A tryptophan on a helix, next to a proline and near a glycine and several glutamates, marks the site addressed here on a SnoaL-like protein from Promicromonosporaceae. The binder is a nanobody, numbered sequentially along its chain. All structures are computed, and every verdict on binding is a prediction from the modelled interface rather than a measurement.

Target: MTTTRLSAHDLIDGWGRLWNGELGLAPWLVTDDFTIRFGNPALAADADALRGPEALAEFIGAFRAGRDGLRYATTVERSGPGHAVCVWRADDDAAGVRVGGIDVFDLGDDGRAAHVWSVTAGRPLA

Starting nanobody: EVQLVESGGGVVQPGGSLRLSCVASRITVSLSIMAWYRQTPGNQRDWLATIFRKGSTYYADSVKGRFTVSRDNAKNTVYLQMNSLRPEDTALYYCRDDTYNYWGQGTLVTVSS

Backbone model:
């Protein structure tokens, strides 16, 4: 059996797939004790207690309910030892949604995300 | 040591069905996040389906509606039911314990006319 360290690029690509509804990817992408902090107060109430990949998948699934047209894309990637950053956008033409944001990833030893800080902007940033 | 043993692979015509099994030893499948992956030569293993500890299931878009993951806790076994098979489903299929990062040896599925 071989365990391969997850590259920052593969993490960010998978993160996009996860937020686009492929929820079973969560254990591949985040650590067992994973946490996330949202700058958006509306999300913080549900997310601050979130721990691990199963809870993350459940949170994203609930968020996507009623937002079936929402589509995420990564526009900029940066990384270094122990961290990664992506600039993303999200669009839902039917709902008139065009937003962007920045996610900062603290990485565990195997390249999975241990912590994410997520800030949503009112428009795409790139 | 932990073992995951896949079986049920074989040769099937397009549109056909197969059921893969993954028998686990030295772990309890209901206490782990269990998943199926597949791999074609020269490519990374690609995630297909997951069953979480609570029993909820999730699928990659490429197989949603055609594949079903399930488990039998009494037999300590995870299944992948594959319907409406296509030539692009030809691959080596792996069971994985996503919680403790154990892989099976794989079982080959060939879909050809």
């Amino acid at each position: 059996m071989t365990t391969t360290r997850l590259s920052a690029h593969d993490l960010i690509d998978g993160w996009g797939r996860l937020w686009n509804g492929e929820l079973g990817l969560a254990p591949w992408l985040v650590t067992d004790d994973f946490t996330i902090r949202f700058g958006n107060p509306a999300l913080a109430a549900d997310a601050d207690a979130l721990r691990g990949p199963e809870a993350l998948a459940e949170f994203i699934g609930a968020f996507r309910a009623g937002r079936d047209g929402l589509r995420y894309a990564t526009t900029v990637e940066r990384s270094g030892p122990g961290h990664a950053v992506c600039v993303w956008r999200a669009d839902d033409d039917a709902a008139g949604v065009r937003v962007g944001g920045i996610d900062v990833f603290d990485l565990g030893d195997d390249g999975r995300a241990a912590h994410v800080w997520s800030v949503t902007a009112g428009r795409p940033l790139a | 040591e932990v073992q995951l043993v896949e079986s049920g692979g074989g040769v099937v015509q397009p549109g056909g069905s197969l059921r893969l099994s993954c028998v686990a030893s030295r772990i309890t499948v209901s206490l782990s996040i269990m998943a199926w992956y597949r791999q074609t030569p020269g490519n990374q293993r690609d995630w297909l389906a997951t069953i979480f500890r609570k029993g909820s299931t999730y699928y990659a878009d490429s197989v949603k509606g055609r594949f079903t993951v399930s488990r039998d806790n009494a037999k300590n076994t995870v299944y992948l039911q594959m319907n409406s098979l296509r030539p692009e489903d030809t691959a080596l299929y792996y069971c994985r314990d996503d919680t403790y990062n154990y892989w099976g040896q794989g079982t080959l599925v060939t879909v050809s006319s």

The nanobody's Y37, R96 and W103 initially surround target W28, while CDR2 lies across target G24, P27 and E54. Each mutant is compared with its parent, the best design so far.

The replacement R53Y removes a CDR2 arginine that forms a salt bridge and a backbone hydrogen bond with target E54. The result is a large predicted loss. No reliable binding arrangement emerges, possibly because tyrosine cannot supply the charge that pairs with the glutamate.

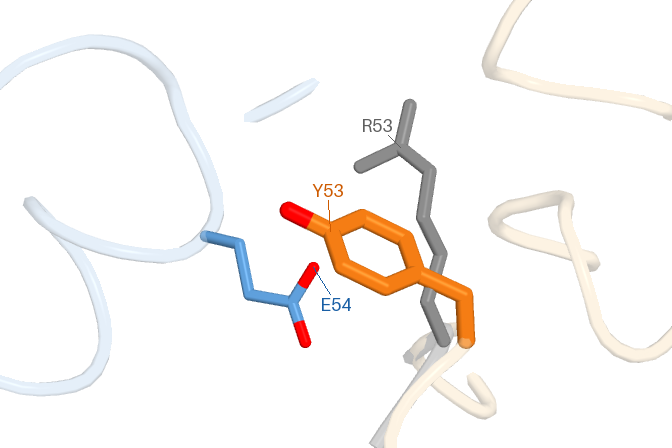
R53Y overlaid on the parent's pose near target E54, with the old side chain gray, the new one orange and the target blue. These views use one predicted model apiece and draw its polar contacts as dashes; the discussion ignores those that don't recur across predictions.

R53L exchanges the same partner of target E54 for leucine. This mutant scores far below the parent and cannot be placed with confidence. An aliphatic side chain serves no better than an aromatic one, which suggests that the charge matters.

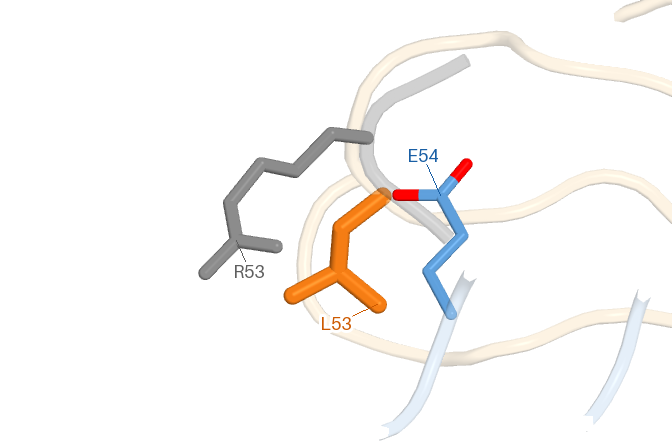
R53L beside target E54.

F52R puts arginine in place of the CDR2 phenylalanine that rests on target G24, P27, E54 and A57. A large predicted loss follows, leaving the binding mode uncertain. Despite the nearby glutamate, this patch probably suits a flat, nonpolar ring better than a flexible cation.

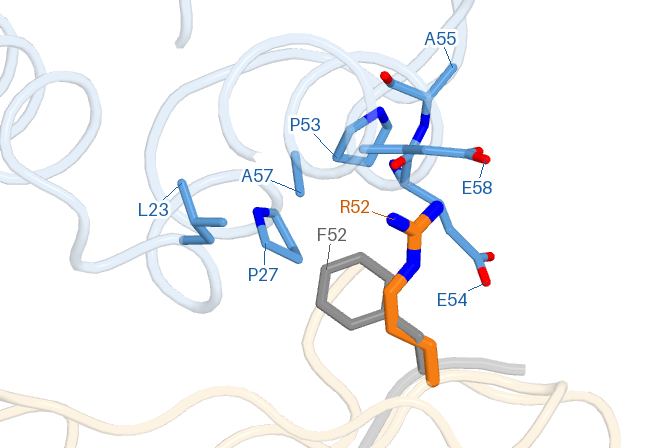
F52R overlaid on the parent's pose near target P27, E54, A57 and E58.

F52K changes that ring to lysine, while N101L alters a CDR3 residue with no persistent target contact. Together they score far below the parent. The complex is poorly defined; removal of the ring is a plausible cause, but the two effects are not separated.

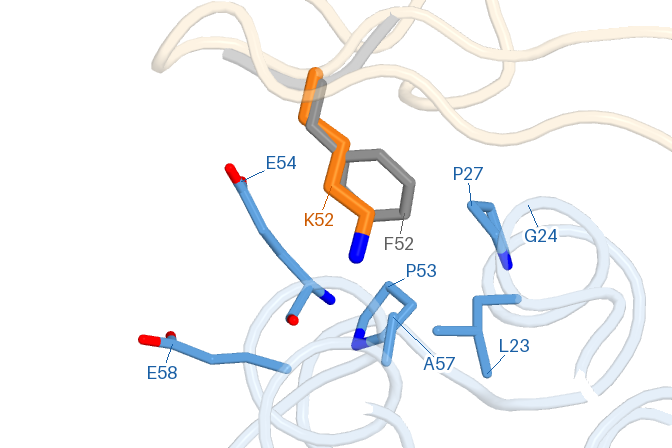
F52K overlaid on the parent's pose near target G24, P27, E54 and A57.

F52W offers a larger aromatic group to the same patch around target G24 and P27. The predicted loss is large, and no dependable pose remains. Aromatic character alone seems insufficient, and the indole may be too bulky.

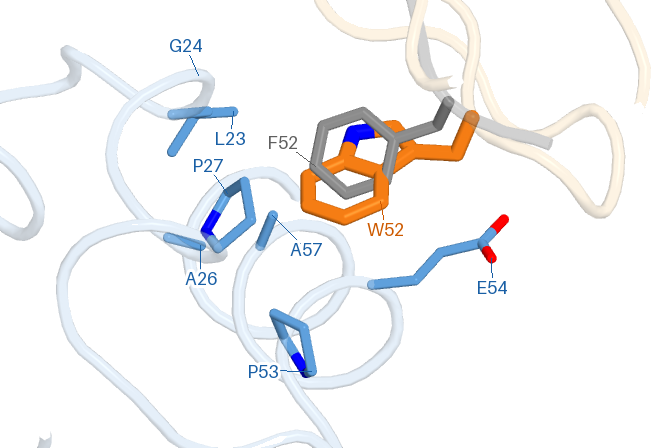
F52W among target G24, A26, P27, E54 and A57.

K54R replaces the CDR2 lysine that forms a salt bridge with target E58 and a backbone hydrogen bond with target E54. It scores far below the parent, with no trustworthy placement. Since the charge is retained, the broader guanidinium group may fit poorly.

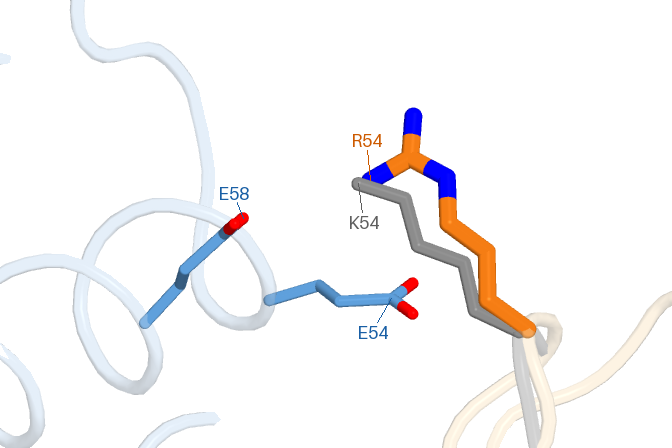
K54R overlaid on the parent's pose beside target E54 and E58.

I33Y enlarges a CDR1 residue that lies against target P27. It brings a predicted gain and becomes the parent. The tyrosine reaches both target P27 and P53, and the favorable stacking of aromatic rings on prolines may explain the benefit. Binder R53 moves its salt bridge from target E54 to D32, and binder K54 loses its backbone bond to target E54. Binder Y58 now touches target G24, and binder D98 gains a backbone hydrogen bond with target R112.

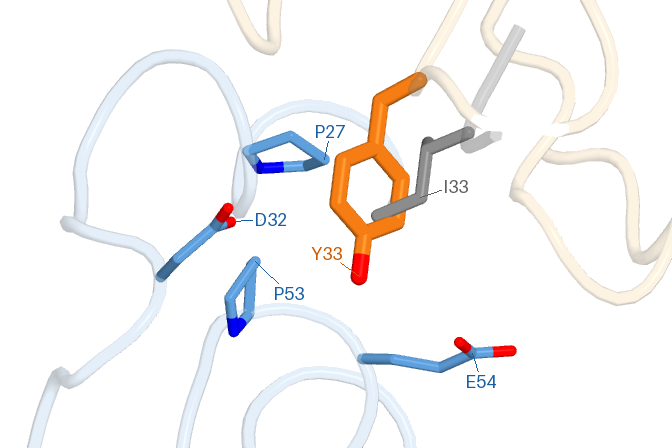
I33Y with target P27, D32, P53 and E54.

V29I alters a CDR1 residue without steady target contact, and the accompanying D98A shortens a CDR3 aspartate that touches target P27 and W28 and bonds to R112. The pair scores above the parent, and both are kept. Binder I29 still makes no lasting contact, A98 retains only target W28, and binder A35 joins the packing on that tryptophan. Removing a carboxylate from a nonpolar surface may help, although neither replacement is tested alone.

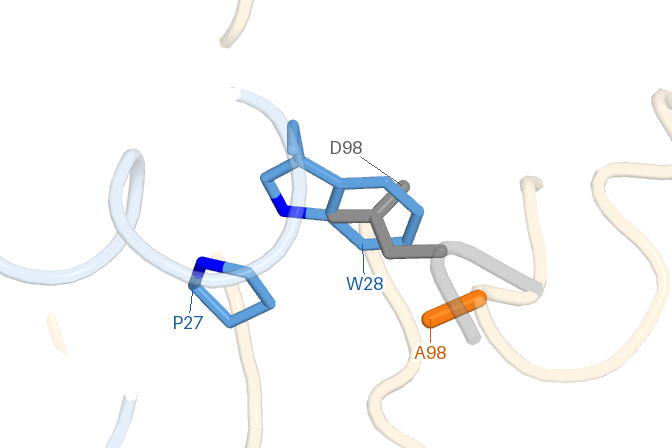
D98A beside target P27 and W28.

F52L substitutes leucine for the ring covering target G24, P27, E54 and A57. The mutant shows a large predicted loss and has no well-defined pose. Leucine is hydrophobic, but its branched shape probably cannot reproduce the ring's flat contact.

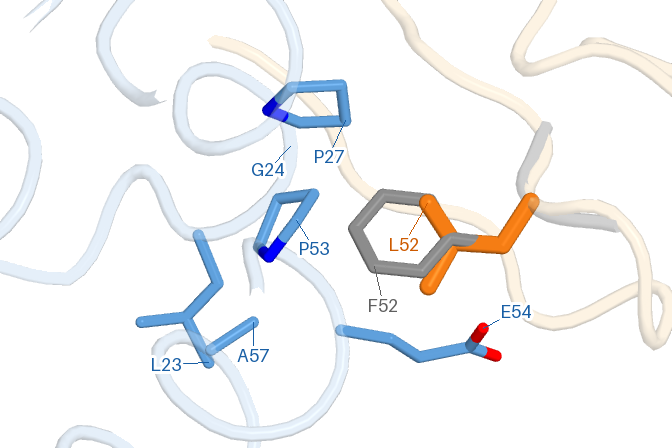
F52L overlaid on the parent's pose near target G24, P27, E54 and A57.

Y33I restores the original isoleucine in place of the tyrosine on target P27 and P53. It scores far below the parent. The model no longer settles on a complex, supporting the idea that this design relies on a ring spanning both prolines.

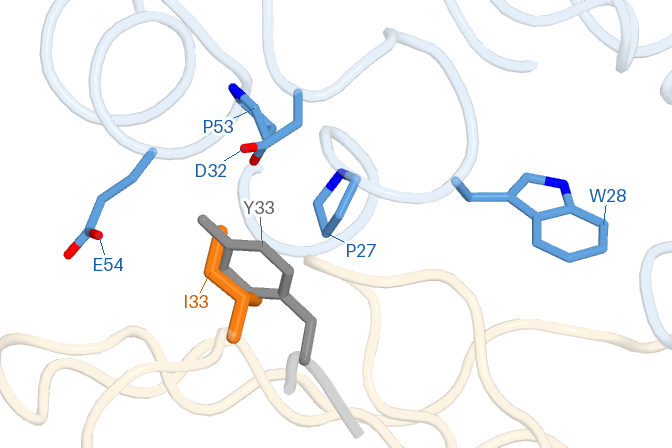
Y33I with target P27, W28, D32, P53 and E54.

R53W replaces the arginine now paired with target D32. The outcome is a large predicted loss, with the nanobody's placement uncertain. Like tyrosine and leucine, tryptophan lacks the positive charge that this acidic part of the target appears to favor.

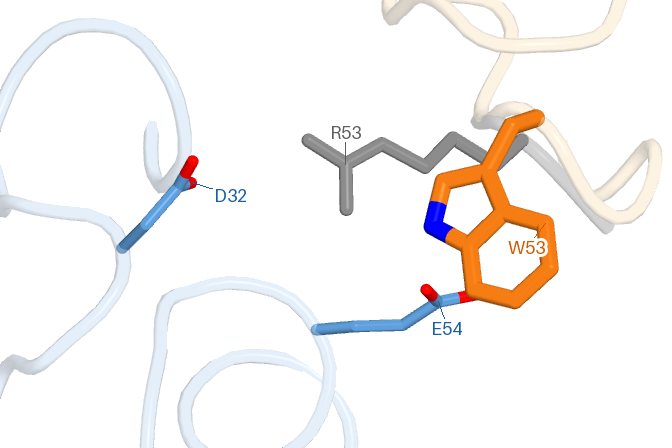
R53W overlaid on the parent's pose beside target D32 and E54.

Y33R introduces a charge where tyrosine meets target P27 and P53. This mutant scores far below the parent and yields no convincing arrangement. Arginine has the reach, but presumably covers the prolines less well than an aromatic ring.

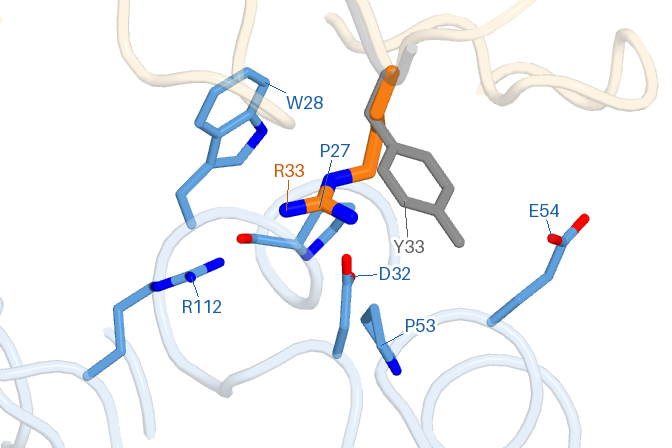
Y33R overlaid on the parent's pose near target P27, D32, P53 and E54.

F52T shrinks the side chain on the target's G24 and P27 patch, while A98Q lengthens one touching target W28. A large predicted loss results. With no reliable structure and two simultaneous changes, either could be responsible.

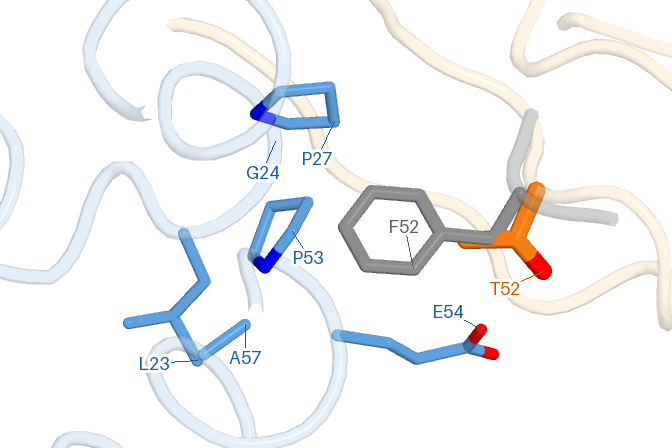
F52T from the double mutant, overlaid on the parent's pose near target G24, P27 and A57.

F52T alone removes the same ring while leaving binder A98 intact. It scores far below the parent, again without a credible pose. Threonine is therefore sufficient for the loss, probably because it covers too little of the patch; the effect of A98Q remains unknown.

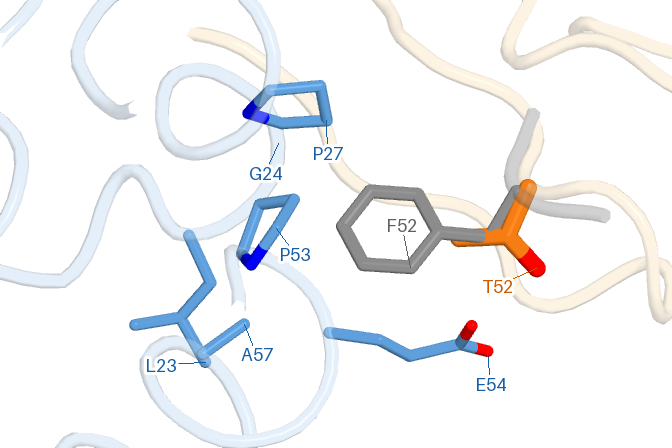
F52T alone, overlaid on the parent's pose near target G24, P27 and A57.

S56T adds a methyl group to a CDR2 serine that has no regular contact with the target. The predicted gain is large, and this mutant becomes the parent. The threonine makes no steady contact either. Elsewhere, binder D97 gains a backbone hydrogen bond with target W28, and binder D46 loses its salt bridge to target R17. These contacts do not readily explain the gain, although a β-branched residue might steady CDR2.

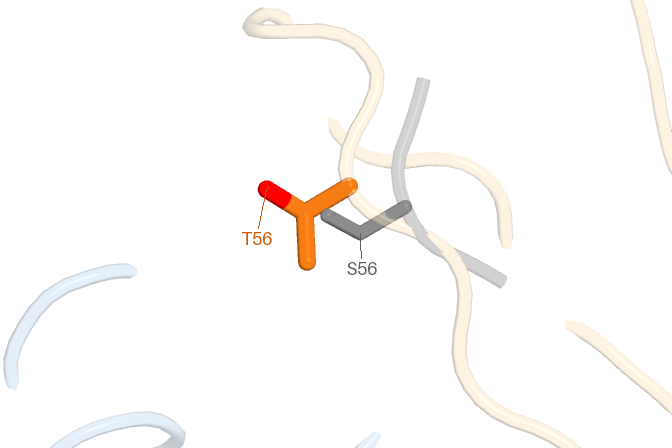
S56T, with no target residue close enough to be drawn.

F52L replaces the ring on target G24, P27, E54 and A57, and N101G removes an asparagine that now touches target T3 and hydrogen-bonds to W28. The combination scores far below the parent, and its binding mode is unresolved. F52L caused a large loss by itself earlier, so little can be concluded about the glycine.

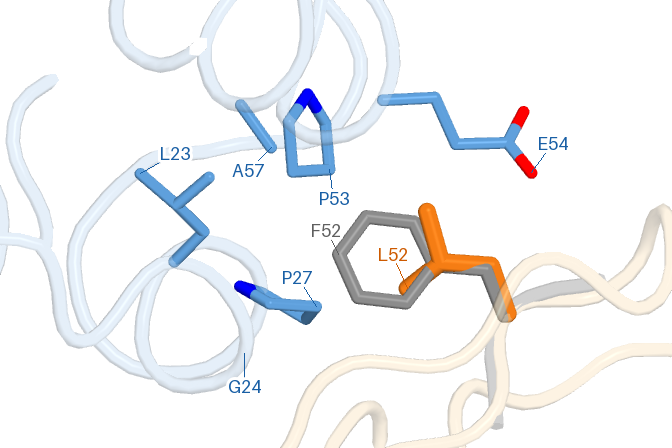
F52L from the double mutant, overlaid on the parent's pose near target G24, P27 and A57.

D97L changes the CDR3 aspartate that has a backbone hydrogen bond with target W28. It produces a large predicted loss. Leucine only grazes the tryptophan, and target E54 loses both its packing with binder Y33 and a backbone bond to binder K54 that the parent had regained. The aspartate may support a loop shape that seats the wider interface.

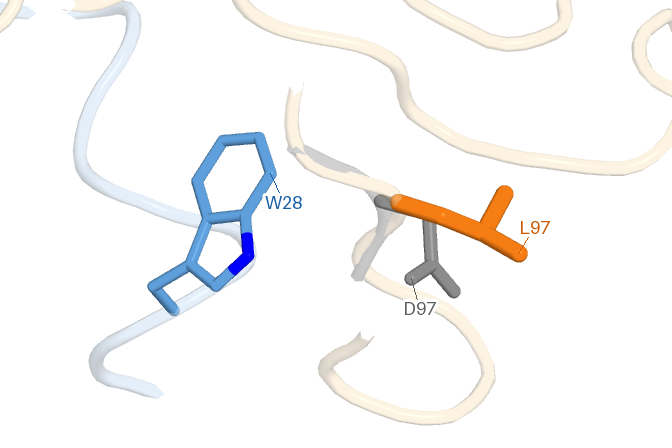
D97L beside target W28.

The best design carries V29I, I33Y, S56T and D98A. It scores far above the starting nanobody, and its interface is predicted with confidence.

Final nanobody: EVQLVESGGGVVQPGGSLRLSCVASRITISLSYMAWYRQTPGNQRDWLATIFRKGTTYYADSVKGRFTVSRDNAKNTVYLQMNSLRPEDTALYYCRDATYNYWGQGTLVTVSS

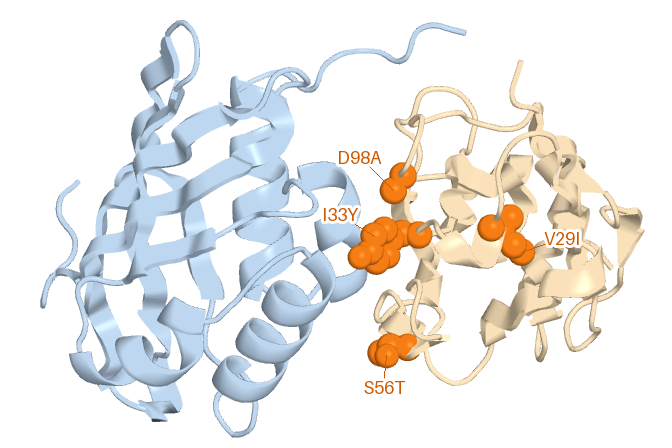
The final complex, with the target pale blue, the binder pale orange and the side chains that differ from the start as orange spheres.

The predictions favor a binder that covers the target's prolines and glycine with aromatic rings of the appropriate size: tyrosine at position 33 over target P27 and P53, and phenylalanine at 52 over target G24, P27, E54 and A57. Binder W47, T50 and Y58 complete the packing around target G24, with T50 hydrogen-bonding to its backbone. The acidic edge favors arginine at binder position 53, paired with target D32, and lysine at 54, against target E54.

Target W28 is enclosed by binder A35, T50, R96 and A98, with hydrogen bonds from D97 and N101, while binder N101 and Y102 reach the target's N-terminus. Threonine is preferred to serine at binder position 56 despite making no steady contact. In the binder, the predictions argue against smaller, larger or charged substitutes for F52, uncharged residues at 53, arginine at 54, isoleucine or arginine at 33, and leucine at 97.